# Substitutions in a helical minibinder against Circinella minor profilin

The starting design was an 82-residue minibinder that rested two helices against profilin from Circinella minor. All structures and outcomes here were computed, and none was measured in a laboratory.

Target sequence: MKTKQDTNGETVIDWQSYVDDDLMGSSRVNEAAIYDFNGSKLASTPDFTISDSEFKEIANGFNGTAPFTEKKDVTIVETPYSTVSSDDKELFSGESISGGVLIYKTGAVYLIVTYDDSIEPEACKSAVESLTEYFKDEGW

Starting binder: SEEELMEKIAEFKEAMRQFRRIKQIMQERGLMDNPEVMRLFLKLRGILRKFDAAIVKGEAVEAVKKAFKETKAELEAAIAQQ

The binder's second helix supplied most of the interface. Its Arg45 and Arg49 formed salt bridges with profilin's Glu31, and Arg49 also reached Asp47 and Val77. Binder Leu42 and Val56 lay against target Pro46 and Pro80, respectively, while binder Asp52 and Ile55 met the loop carrying Ile97 and Ser98. From the first helix, Phe12 touched that same loop, and Arg20 reached target Asp117 and Ser118.

Each variant was built on and compared with the reference, meaning the best design so far.

## 1. Arginine 45 to serine

Changing binder arginine 45 to serine was predicted to be harmful. The arginine had lain against target Glu31 and paired with its charge, whereas the variant could not be placed reliably. Serine probably lacked both the reach and the charge for that job.

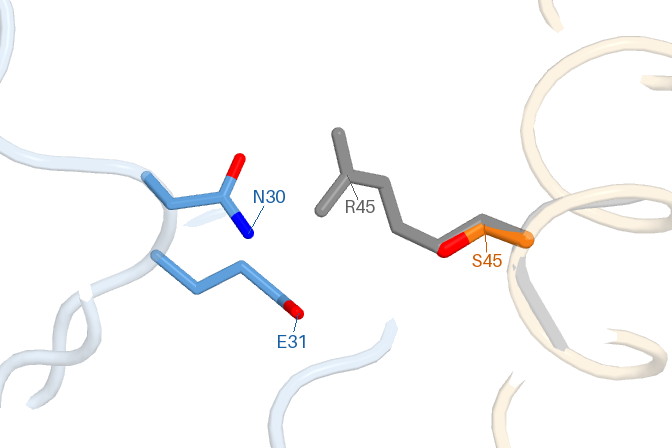
Arginine 45 to serine, overlaid on the reference pose near target Asn30 and Glu31, with the old side chain gray, the new one orange and target residues blue. Throughout, dashed lines are the polar contacts of just the one model drawn; a bond that most other predictions lack is treated as absent in the text.

## 2. Isoleucine 55 to lysine

With isoleucine 55 changed to lysine, the modelled interface deteriorated. This second-helix residue had made a hydrophobic contact with target Ile97, and no dependable pose remained. A charged side chain was presumably a poor partner for that nonpolar surface.

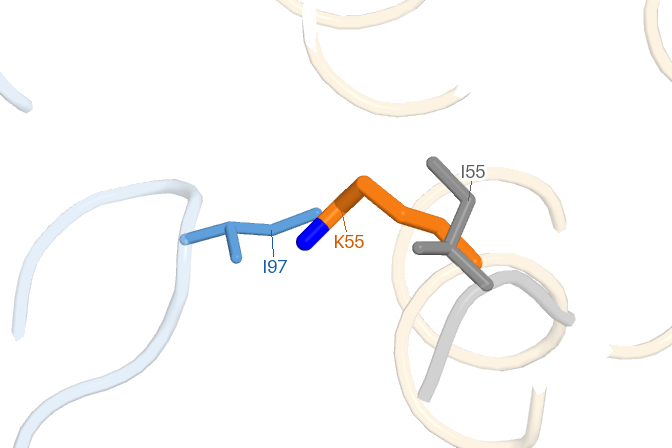
Isoleucine 55 to lysine, overlaid on the reference pose beside target Ile97.

## 3. Leucine 42 to asparagine

The substitution of leucine 42 to asparagine was predicted to be harmful. Leucine had covered the ring of target Pro46, and the variant's placement was uncertain. A shorter, polar amide likely made a worse cover.

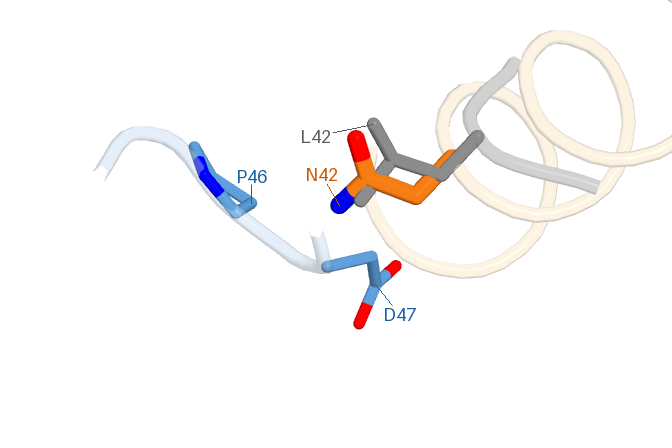
Leucine 42 to asparagine, with target Pro46 and Asp47.

## 4. Lysine 13 to asparagine

Changing lysine 13 to asparagine, in the first helix, made the modelled interface deteriorate. The lysine had only grazed target Ile97 and Asp117, so its contacts did not explain why the pose became unreliable. Losing a positive charge near an acidic loop may have contributed.

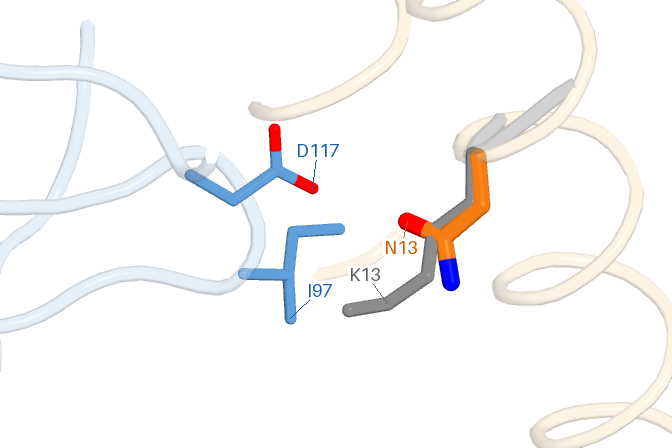
Lysine 13 to asparagine, overlaid on the reference pose near target Ile97 and Asp117.

## 5. Lysine 50 to histidine

Lysine 50 to histidine was predicted to be harmless, with no clear gain. The second-helix lysine had no consistent partner, and histidine merely brushed target Glu78, suggesting a peripheral position. The starting design remained the reference.

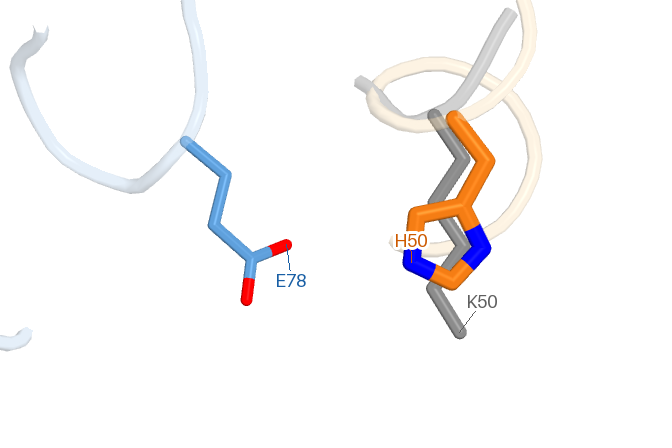
Lysine 50 to histidine, with target Glu78.

## 6. Lysine 57 to histidine

When lysine 57 was changed to histidine, the modelled interface improved. Lysine, at the end of the second helix, had made no lasting contact; histidine lightly touched target Asp73 and Pro80. Elsewhere, binder Arg20 lost its contact with target Ser118. These small shifts did not clearly explain the gain, but the variant became the reference.

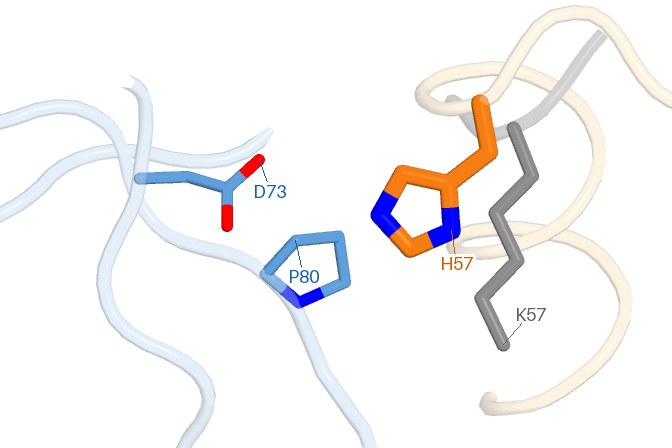
Lysine 57 to histidine, with target Asp73 and Pro80.

## 7. Arginine 49 to tryptophan

For arginine 49 to tryptophan, the prediction was harmful. In the reference, the arginine bridged to target Glu31 and rested on Val77; the variant had no trustworthy pose. Tryptophan offered ample nonpolar surface, but apparently that could not replace a flexible, charged side chain.

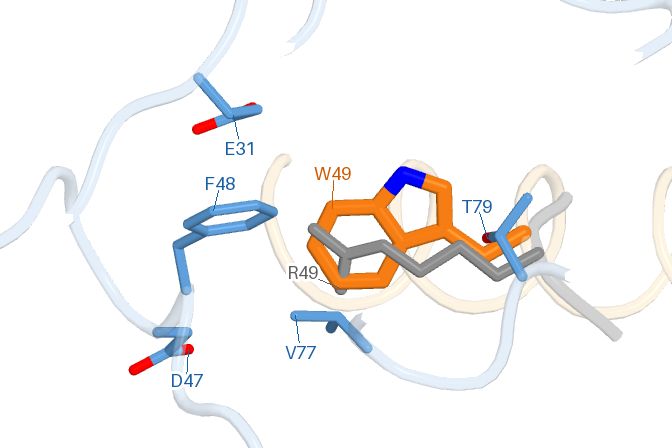
Arginine 49 to tryptophan, with target Glu31, Asp47 and Val77 among the surrounding residues.

## 8. Arginine 49 to glutamate

The modelled interface deteriorated sharply with arginine 49 changed to glutamate. Again the binder could not be positioned with confidence. Both substitutions removed the charge that paired with target Glu31, but glutamate probably added repulsion, which would explain its larger penalty.

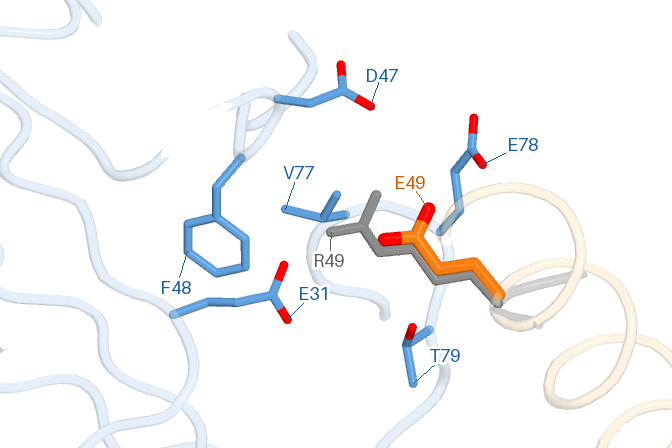
Arginine 49 to glutamate, overlaid on the reference pose near target Glu31, Asp47 and Val77.

## 9. Methionine 16 to histidine

Methionine 16 to histidine, in the first helix, was predicted to be helpful. Methionine had only skimmed target Ser98, while histidine settled against both Ser98 and Asp116. A polar ring may have suited these polar neighbours better. His16 joined His57 in the reference.

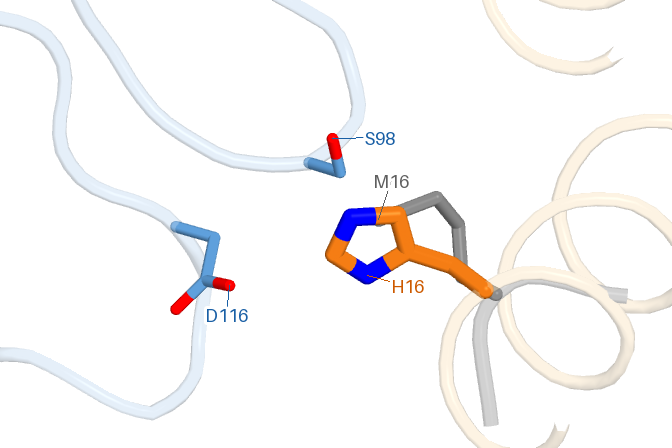
Methionine 16 to histidine, with target Ser98 and Asp116.

## 10. Arginine 45 to leucine

Changing arginine 45 to leucine was predicted to be very harmful. Besides engaging target Glu31, the arginine by now donated a hydrogen bond to the backbone of target Pro46. Leucine's side chain could form neither that bond nor a salt bridge, and the pose was unresolved. Together with the serine variant, this suggested a need for a long, positive side chain.

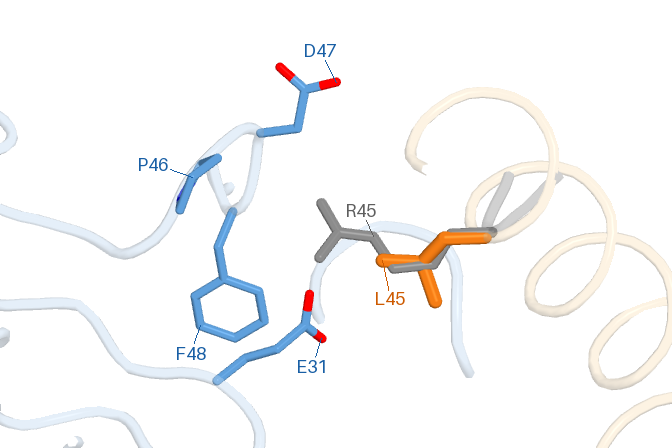
Arginine 45 to leucine, with target Glu31, Pro46, Asp47 and Phe48.

## 11. Phenylalanine 12 to leucine

With phenylalanine 12 changed to leucine, the modelled interface improved. Phenylalanine had contacted target Ile97 and Ser98, whereas leucine kept only Ile97. Binder Ile9 now also met Ile97, and binder Arg20 gained a salt bridge with target Asp116, although binder His16 lost its contact there. The smaller side chain may have let the first helix seat better. Leu12 was carried forward.

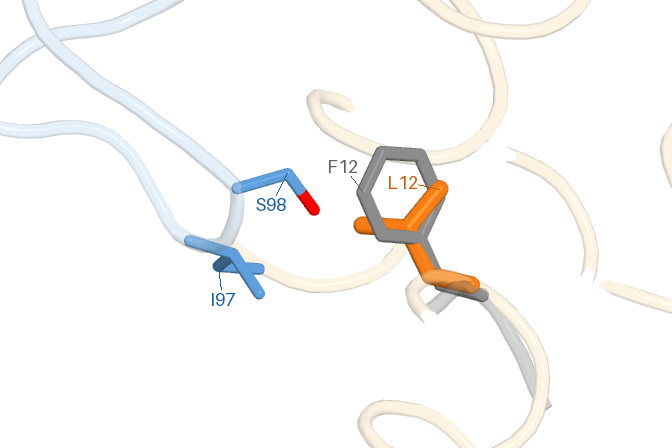
Phenylalanine 12 to leucine, with target Ile97 and Ser98.

## 12. Glycine 46 to arginine

Binder glycine 46 to arginine was predicted to be very helpful. Glycine had no stable contact, but arginine lay along target Asp47 and formed a salt bridge with it, while binder Arg45 lost its hydrogen bond to the target's Pro46 backbone. The new charge pair likely drove the gain, and replacing glycine may also have steadied the second helix. This variant became the reference.

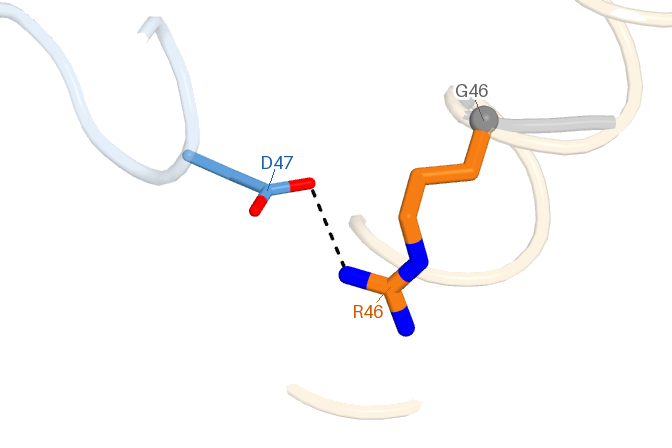
Glycine 46 to arginine, with target Asp47.

## 13. Aspartate 52 to glutamate

Lengthening aspartate 52 to glutamate was predicted to be harmless, leaving the design about level. Both residues contacted target Ile97, and glutamate added hydrogen bonds to Ser96, Ser98 and the Ile97 backbone. Those bonds brought no net benefit, perhaps because they replaced bonds to water. Asp52 stayed.

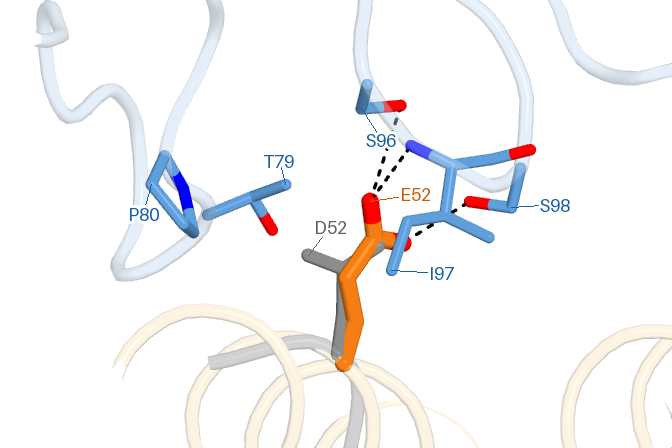
Aspartate 52 to glutamate, with target Ser96, Ile97 and Ser98 among the nearby residues.

## 14. Arginine 46 to aspartate

Changing binder arginine 46 to aspartate made the modelled interface deteriorate greatly. The salt bridge with target Asp47 gave way to two neighbouring negative charges. Binder Arg49 also lost its bonds to Asp47, while binder Arg45 shifted from lying against Glu31 toward target Pro46 and Asp47. This supported the inference that charge mattered here, beyond simply replacing glycine.

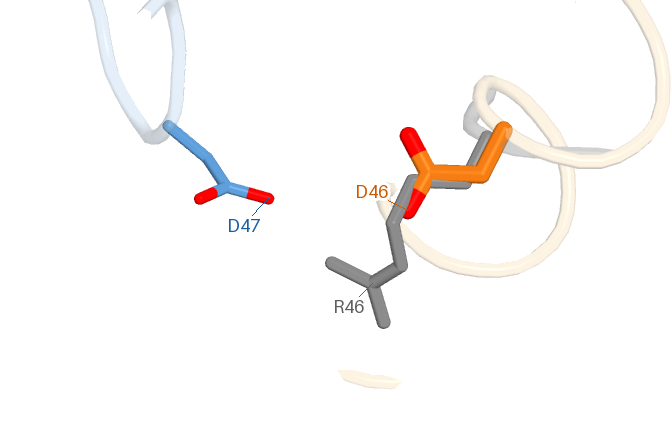
Arginine 46 to aspartate, with target Asp47.

## 15. Lysine 23 to asparagine

The modelled interface was essentially unchanged by lysine 23 to asparagine. The first-helix lysine had just reached target Asn30, and asparagine made no persistent contact. That faint touch seemed dispensable, and the reference was kept.

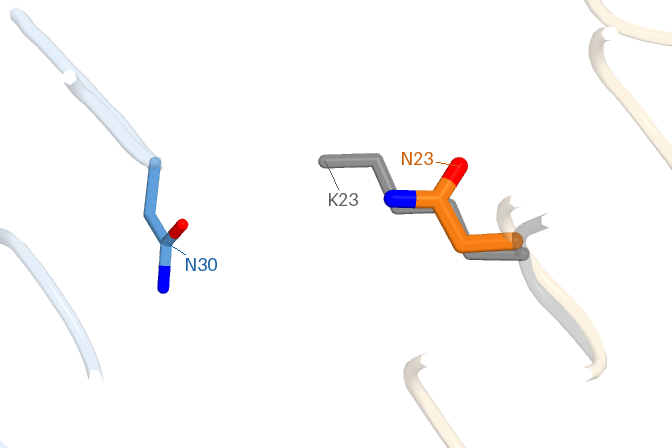
Lysine 23 to asparagine, with target Asn30.

## 16. Arginine 20 to aspartate

Arginine 20 to aspartate was predicted to be strongly harmful. In the reference, the arginine paired with target Asp116 and rested against Ser118. Aspartate instead put a negative charge beside Asp116, probably turning attraction into repulsion.

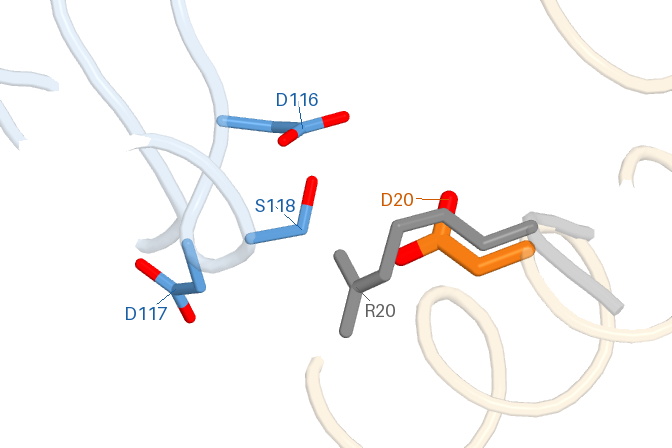
Arginine 20 to aspartate, with target Asp116, Asp117 and Ser118.

## The resulting design

The best design was variant 12, which combined Leu12, His16, Arg46 and His57. It was predicted to be far better than the start, with a confidently modelled interface.

Final binder: SEEELMEKIAELKEAHRQFRRIKQIMQERGLMDNPEVMRLFLKLRRILRKFDAAIVHGEAVEAVKKAFKETKAELEAAIAQQ

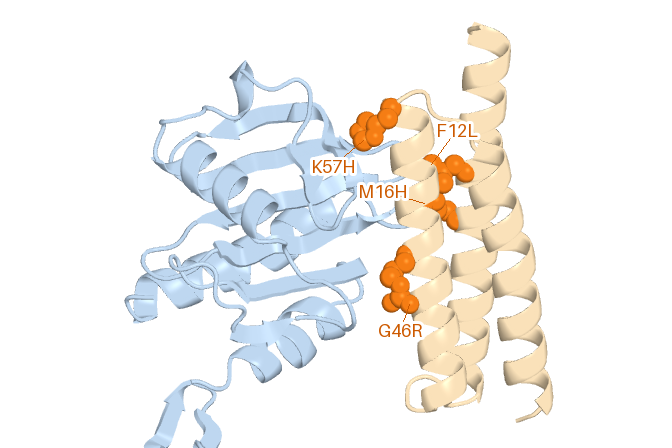
The final complex, with profilin pale blue, the binder pale orange and the side chains that differ from the start as orange spheres.

## What this target wants

Above all, the predictions favored positive charge facing profilin's acidic residues: binder Arg45, Arg46 and Arg49 against Glu31 and Asp47, and binder Arg20 against Asp116. Acidic substitutions at 20, 46 and 49 were especially costly, and the uncharged replacements tried at 45 and 49 also hurt.

They also favored nonpolar side chains over target Ile97, Pro46 and Pro80, supplied by binder Ile9, Leu12, Ile55, Leu42 and Val56. Leucine was preferred to phenylalanine at 12, and histidine to the original residues at 16 and 57. Binder positions 23, 50 and 52 tolerated the substitutions tried. Beyond removing the interface arginines, the changes to avoid were polar or charged replacements like those tried at 42 and 55, and asparagine in place of Lys13, despite its sparse contacts.